The starting design is a 71-residue minibinder of three helices, and it has no reliably predicted position on its target, a PD-(D/E)XK nuclease domain-containing protein from Methanomethylophilus alvi. All structures and binding outcomes here are computed, and none comes from an experiment.

Target sequence: MGLVDRGTVRVRMKEALVFSKLDTGEVSIYSLMAMSGYLKATYAGDGMYDISIPNMEVAGMVEGLLSTITPVSDRLFDDFNRAVLEGDADRMTDILQDILLNGSCMNLEEEYAYELILMTVMHSLTRRYDMKTECESGNGRTDIIMRPRDGGTVPMIFELKRSASEEDLEADADGAISQIHGRKYYMGMKGRVVLFGISFWVKVPKVKVEIVEI

Starting binder sequence: SEEVVEALEKTFLTAFQIYMVKIAEEPEKKGQYRELADKAFDLAQALVSGRATEEEIAELLEEYLEVLAEL

A model of the two together, with the target as the first chain:
């Protein structure tokens, strides 16, 4: 409300991120929204930043995004992540299907959509894992590597493929696992590693899992 | 507090999602948007892990802001 009404707010970013001082204050939350790229942040010297809404169309988008941030989908994400940790490919397939069908709150653009969805859904697993993507490609296949932060669990590797048809889903999921082996994405890992091949045809997924010992 | 960490996490996860969409919309800036997306996701991960100090978070934030300023 204040930033929309006033146009510009000046903040010290390091103080805005001191956790003991972030409990309250509309200014702190607008500083965080500027970090999201929706707001303009201009350095004003001395560690201070001027934060503003660049135009009224962006203001409408910011208000819309604030209203769509909700924990309603958390149950689907928690259920998917439980299935991931259990290596339950059939349950992962079923839940991912539900996520894709109910993804009106997620932008499902062609490029990067499936990688973005999985990174978003599995974000809470980063309490225990460091998540990295290995390559940037404008044209399709993406990899996600989850390395445990502690020694209490095992690494996970995800390879994604887009299928040309529903009939190709099974073979493409198997092909995704074969690519993990061919590229040796687990090089440098020791012990048990879980491999996931995930294929997608539009909103229909297929998950395959393989557990390997390195 | 936990509420503050959750708000920060959601902010940077949202930023990650925005930049991934912007890559599709402005492919000529793909490298810049990918770097911003990666740093936003790294910030969200550091917050979720519970292991990063406030100083480490501030350093990650400064790196993020430096890249953002080049945009």
């Amino acid at each position: 409300m204040g930033l929309v009404d006033r146009g510009t707010v000046r903040v010290r970013m390091k103080e805005a991120l001191v956790f003991s001082k972030l409990d309250t204050g509309e200014v702190s939350i607008y500083s965080l929204m500027a970090m999201s790229g929706y707001l303009k942040a201009t350095y004003a010297g001395d560690g201070m930043y001027d934060i503003s809404i660049p135009n009224m169309e962006v203001a409408g988008m910011v208000e819309g995004l604030l209203s769509t941030i909700t924990p309603v989908s958390d149950r689907l994400f928690d259920d998917f992540n439980r299935a991931v940790l259990e290596g339950d490919a059939d349950r992962m397939t079923d839940i991912l299907q539900d996520i894709l069908l109910n993804g009106s709150c997620m932008n499902l653009e062609e490029e990067y959509a499936y990688e973005l969805i999985l990174m978003t859904v599995m974000h809470s697993l980063t309490r225990r894992y460091d998540m990295k993507t290995e390559c940037e490609s404008g044209n399709g296949r993406t990899d996600i590597i989850m390395r445990p932060r502690d020694g209490g669990t095992v690494p996970m590797i995800f390879e994604l493929k887009r299928s040309a048809s529903e009939e190709d889903l099974e073979a493409d999921a198997d092909g995704a696992i074969s690519q993990i082996h061919g590229r040796k994405y687990y090089m440098g890992m020791k012990g048990r590693v879980v491999l996931f091949g995930i294929s997608f045809w539009v909103k229909v997924p297929k998950v395959k899992v393989e557990i390997v010992e390195i | 507090s936990e509420e503050v960490v959750e708000a920060l996490e959601k902010t940077f996860l949202t930023a990650f999602q925005i930049y991934m969409v912007k890559i599709a919309e402005e492919p000529e800036k793909k490298g810049q948007y990918r770097e911003l997306a990666d740093k936003a996701f790294d910030l969200a991960q550091a917050l979720v892990s519970g292991r990063a100090t406030e100083e480490e978070i501030a350093e990650l934030l400064e790196e993020y802001l430096e890249v953002l300023a080049e945009l």

Each round makes substitutions in the reference, the best binder so far, which at first is the starting design.

What's the binding outcome of T11I, in helix 1, where the binder's Thr11 has no dependable contacts?

Prediction: A reduction. Trading a hydroxyl for more hydrocarbon leaves the binder without a settled position, so no contact explains the loss. The starting design remains the reference.

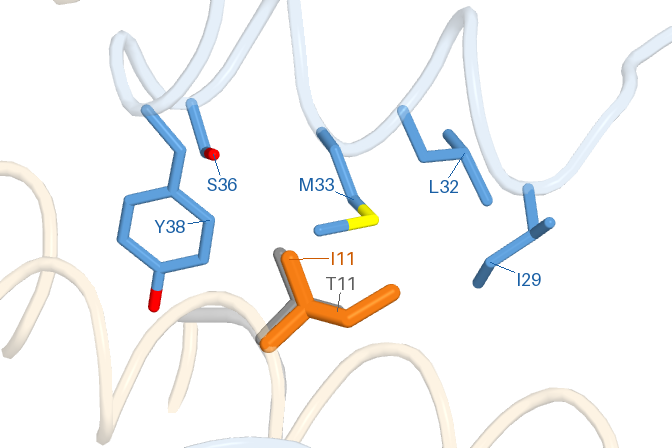
T11I is shown near target Ile29, Leu32, Met33, Ser36 and Tyr38, with the old side chain gray, the new one orange and the target's residues blue. In every panel, a dashed line is a polar contact in that particular model; the text counts only contacts that most of the models share.

Weaker or stronger: the binder with V4I in helix 1 and E62R in helix 3, two sites with no established partners?

Prediction: Weaker. One substitution adds bulk and the other reverses a charge, but the placement stays uncertain and their effects cannot be separated. Neither is kept.

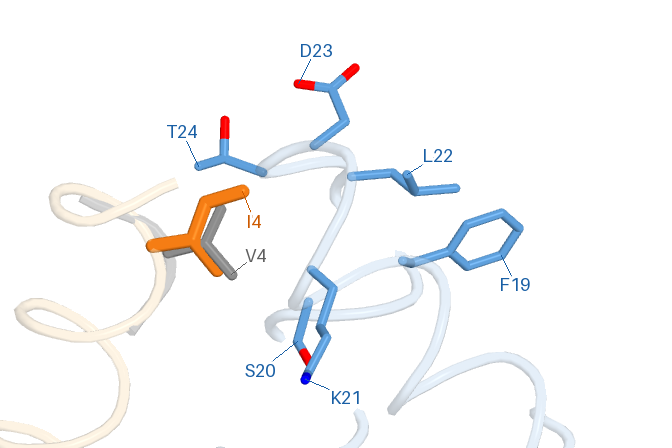
V4I is shown with the target stretch from Phe19 to Thr24.

Good or bad for binding: Y19T, which removes a helix 1 ring whose contacts are undetermined?

Prediction: Neither good nor bad. The binder is no more clearly docked with the small threonine than with tyrosine, and the reference is unchanged.

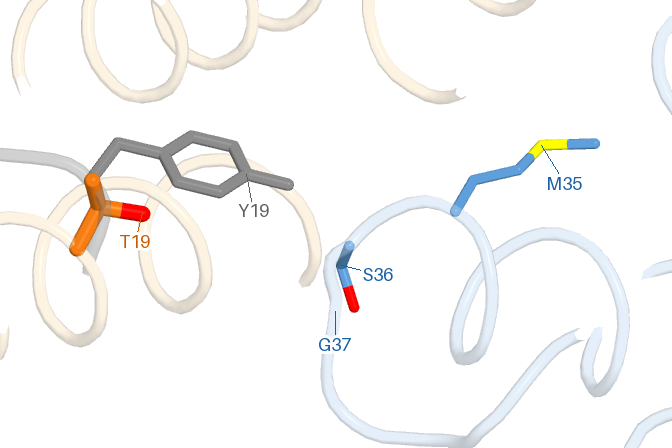
Y19T is shown beside target Met35, Ser36 and Gly37.

What's the binding outcome of A15H in helix 1 with I57S in helix 3, when neither original residue can be placed against the target?

Prediction: A reduction. Both positions become more polar, and no trustworthy interface emerges to show which matters. The pair is dropped.

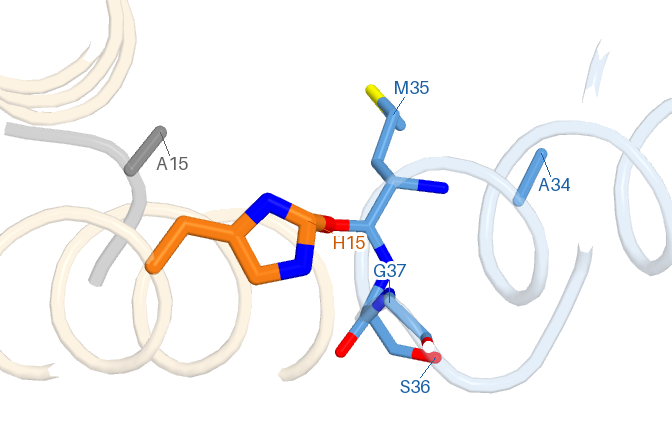
A15H is shown with target Ala34, Met35, Ser36 and Gly37.

Weaker or stronger: the binder with L13N and L65E, which replace leucines of uncertain contact in helices 1 and 3?

Prediction: Weaker. The docking remains unresolved. Losing two hydrophobic, helix-friendly side chains could harm either the fold or a potential binding face, and both leucines stay.

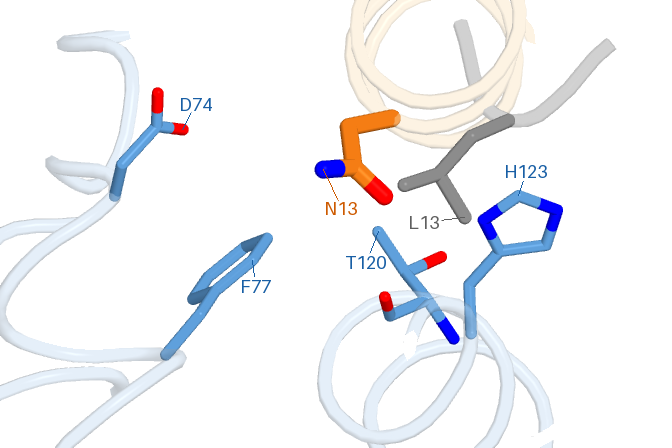
L13N is shown near target Asp74, Phe77, Thr120 and His123, with the old binder laid onto the new pose.

Good or bad for binding: F16R, which puts a positive charge in place of a helix 1 phenylalanine with no assignable partners?

Prediction: Bad. The binder still has no clear seat, so the cause is open, though the site may prefer a ring to a flexible, charged chain. The reference stands.

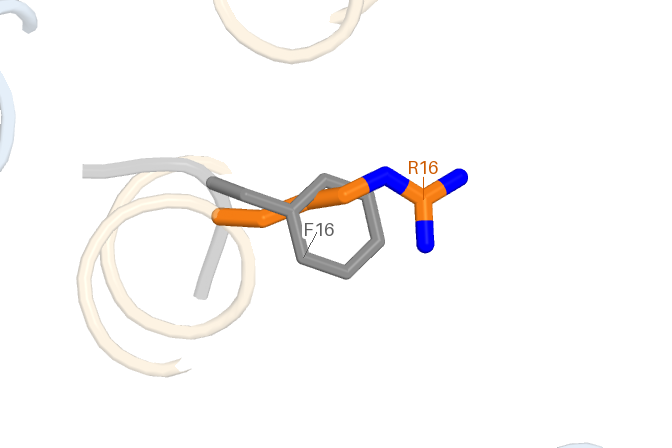
F16R is shown with the old binder laid onto the new pose and no target residue close enough to draw.

What's the binding outcome of F16Y, which adds a hydroxyl to that same unplaced ring?

Prediction: A large improvement. The binder now takes a definite position, with its Tyr16 against the target's Leu116 and Met119. The ring plausibly suits these hydrophobic side chains while the hydroxyl favors one orientation at the edge of the patch, although no hydrogen bond is identified to explain the advantage over phenylalanine. This design becomes the reference.

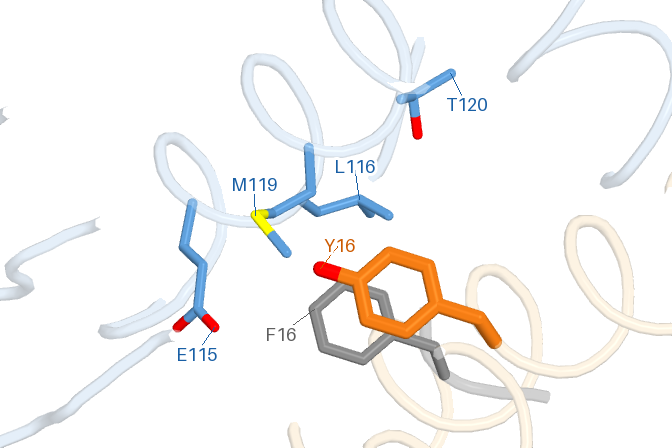
F16Y is shown with target Glu115, Leu116, Met119 and Thr120.

Weaker or stronger: the binder with R34Y and L61F? In helix 2, its Arg34 forms a salt bridge with target Glu115 and a hydrogen bond to target Thr133. In helix 3, its Leu61 rests on target Leu17.

Prediction: Much weaker. The binder loses its defined position. Tyrosine cannot replace arginine's charge pairing, which is a likely cause, but the larger ring at position 61 may contribute. Both substitutions are discarded.

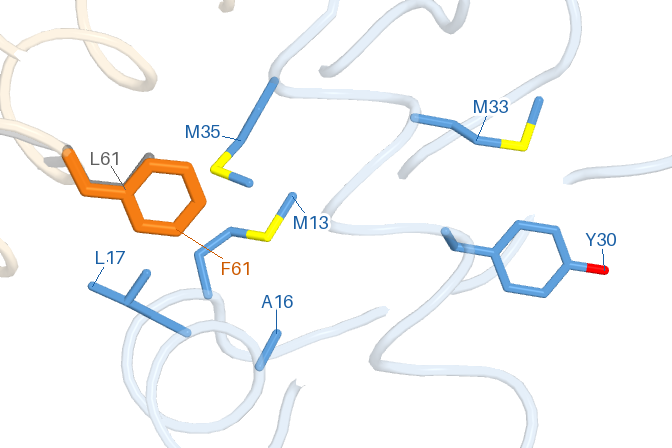
L61F is shown among target Met13, Ala16, Leu17, Tyr30, Met33 and Met35.

Good or bad for binding: Y19L with F41L? The binder's Tyr19 lies against target Gly37, and its Phe41, in helix 2, nestles among target Met119, Thr126 and Met131.

Prediction: Very bad. With both rings replaced, the binder can no longer be placed reliably. Leucine is hydrophobic but probably cannot cover the same surface as a broad, flat ring. The round does not separate the two losses, and the reference keeps both aromatics.

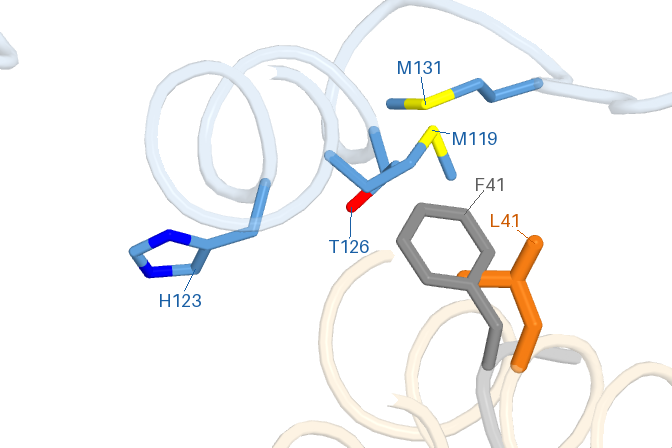
F41L is shown with target Met119, His123, Thr126 and Met131.

What's the binding outcome of Y16I, given that the binder's Tyr16 sits against target Leu116 and Met119?

Prediction: A large reduction. Ile16 reaches only Leu116 of that pair, and the binder shifts. Its Gln17 leaves target Leu116, and its Met20 moves from target Tyr112 and Glu115 to Ile117. Binder Ile23 and Ala24 pick up target Glu110 and Asn107, respectively. The shorter, branched side chain seems unable to span the patch and hold helix 1 in register, so Tyr16 stays.

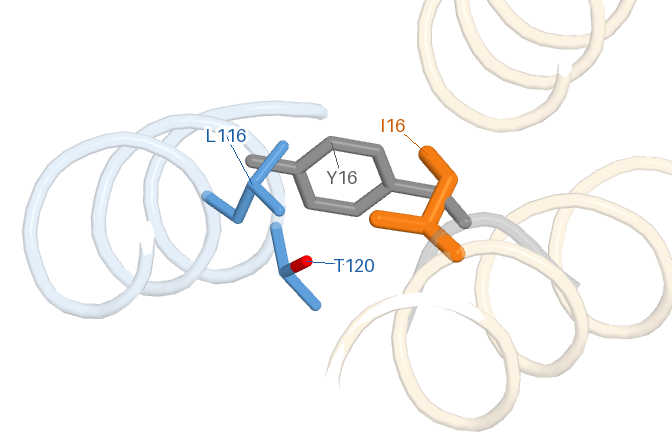
Y16I is shown with target Leu116 and Thr120, with the old binder laid onto the new pose.

Weaker or stronger: the binder with E62F and E66K, replacing helix 3 glutamates that only graze target Tyr49?

Prediction: Neither. The new Phe62 leans on target Tyr49, while the new Lys66 just brushes it. Closer contact here apparently brings little net benefit, and the reference is unchanged.

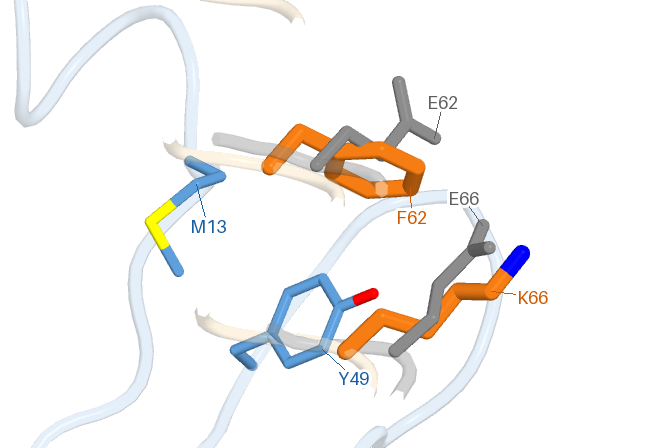
E62F and E66K are shown with target Met13 and Tyr49.

Good or bad for binding: T11I together with L61F? The binder's Thr11 has no consistent partner on the target, and its Leu61 touches target Leu17.

Prediction: Bad. Ile11 skims target Ser36, and Phe61 meets target Leu17 and Met35. Binder Ile18 also gains target Leu65, and binder Leu47 gains target Phe19. These added contacts do not explain the decline, and the pair is dropped. Because the binder stays docked with L61F here, R34Y looks the likelier cause of the lost placement when those two were combined.

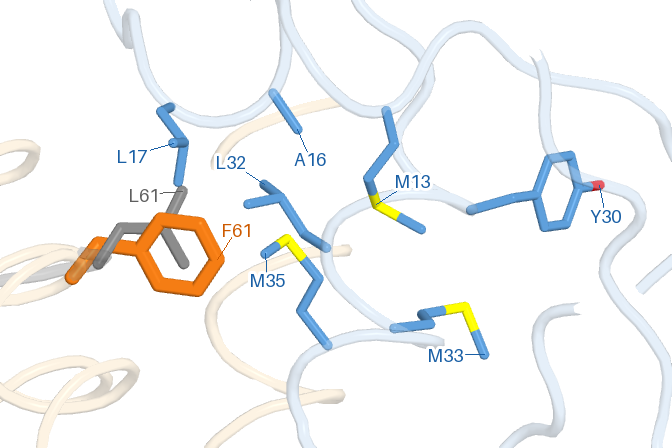
L61F is shown with target residues including Met13, Leu17, Leu32 and Met35.

What's the binding outcome of V4E with E9S, both in helix 1? The binder's Val4 makes no lasting target contact, while its Glu9 lies against target His123 and hydrogen-bonds to it.

Prediction: An improvement. Glu4 has no steady partner either, and Ser9 gives up the hydrogen bond, keeping only a light touch on target His123. The contacts do not account for the gain. Glutamate near the start of a helix may stabilize it, but neither substitution is tested alone. Both enter the reference.

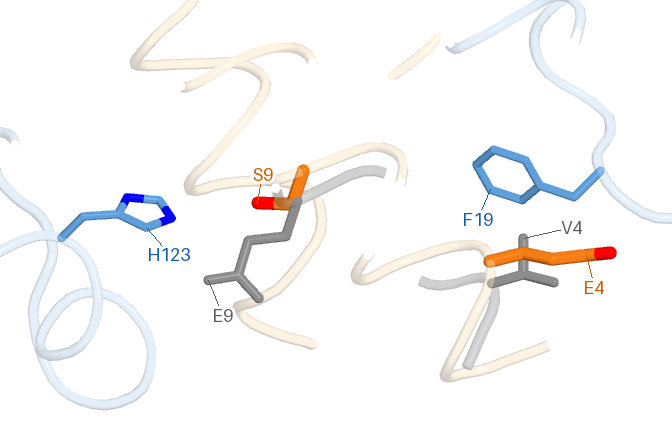
V4E and E9S are shown with target Phe19 and His123.

Weaker or stronger: the binder with I18L and E62Y? Its Ile18, in helix 1, lightly touches target Gly37 and Val62, and its Glu62 has no regular partner in this reference.

Prediction: Weaker. Leu18 fits against target Tyr38, Val62 and Leu65, and Tyr62 reaches target Met13. Again, a fuller set of contacts accompanies a poorer result without revealing why. Neither substitution is carried forward.

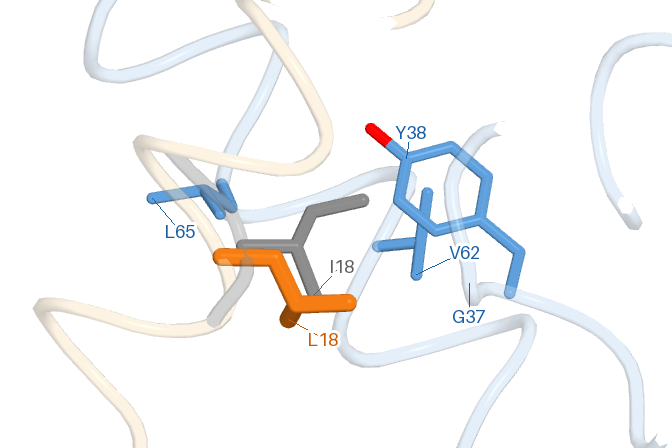
I18L is shown with target Gly37, Tyr38, Val62 and Leu65.

Good or bad for binding: K22M with R51E? The binder's Lys22, in helix 1, grazes target Gly37, and its Arg51, in a loop, lies alongside target Arg149.

Prediction: Good. The binder shifts, with its Met22 settling against target Tyr38 and Met61 and its Glu51 staying beside target Arg149. Methionine probably suits that nonpolar patch better than lysine, and glutamate may relieve repulsion between the arginines, though no salt bridge appears. Either could supply the gain, and both are kept.

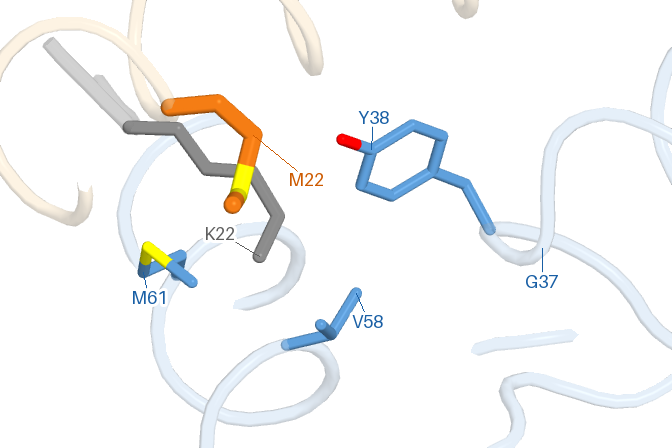
K22M is shown with target Gly37, Tyr38, Val58 and Met61.

Which design is best overall? It carries V4E, E9S, F16Y, K22M and R51E, has a confidently modelled interface, and is predicted to bind far better than the start.

Final binder sequence: SEEEVEALSKTFLTAYQIYMVMIAEEPEKKGQYRELADKAFDLAQALVSGEATEEEIAELLEEYLEVLAEL

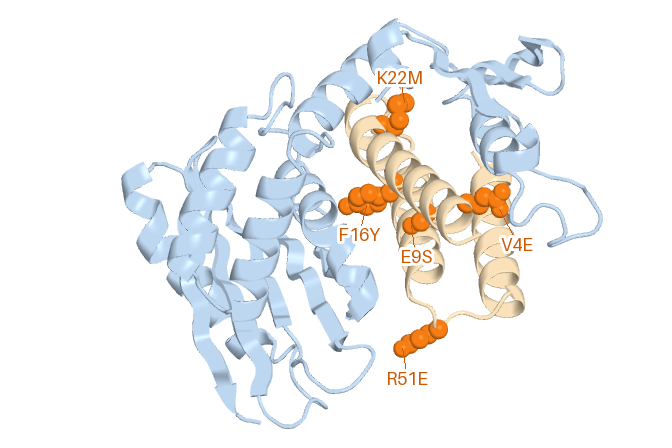
The whole final complex is shown with the target pale blue, the binder pale orange and the side chains that differ from the start as orange spheres.

What does this target want from a binder?

The predictions favor a largely hydrophobic helix 1 with tyrosine at position 16, spanning target Leu116 and Met119. This is the only gain traced to a single substitution, and phenylalanine, arginine and isoleucine all fare worse there. Nearby, binder Gln17 hydrogen-bonds to target Thr120, and binder Met20 covers target Tyr112, Glu115 and Leu116. Binder Ile18, Tyr19 and Met22 gather around target Tyr38, which suggests a preference for nonpolar or aromatic side chains there.

On helix 2, the favored design has aromatic Phe41 against target Met119, His123, Thr126 and Met131. Complementary charges flank the hydrophobic center: binder Lys30, Arg34 and Asp42 pair with target Glu111, Glu115 and Lys132, respectively, and Glu6 of helix 1 pairs with target Arg127. Helix 3 adds Leu61 and Leu65 against target Leu32. The binder's Glu4 with Ser9, and Met22 with Glu51, are supported only as pairs.

The predictions argue against replacing the binder's Tyr16 and, on the evidence of paired substitutions, against removing the charge at 34, shrinking the rings at 19 and 41 together, or enlarging position 61. They also give no support to adding contacts for their own sake, since every design with a new aromatic ring on helix 3 is predicted to bind no better than its reference.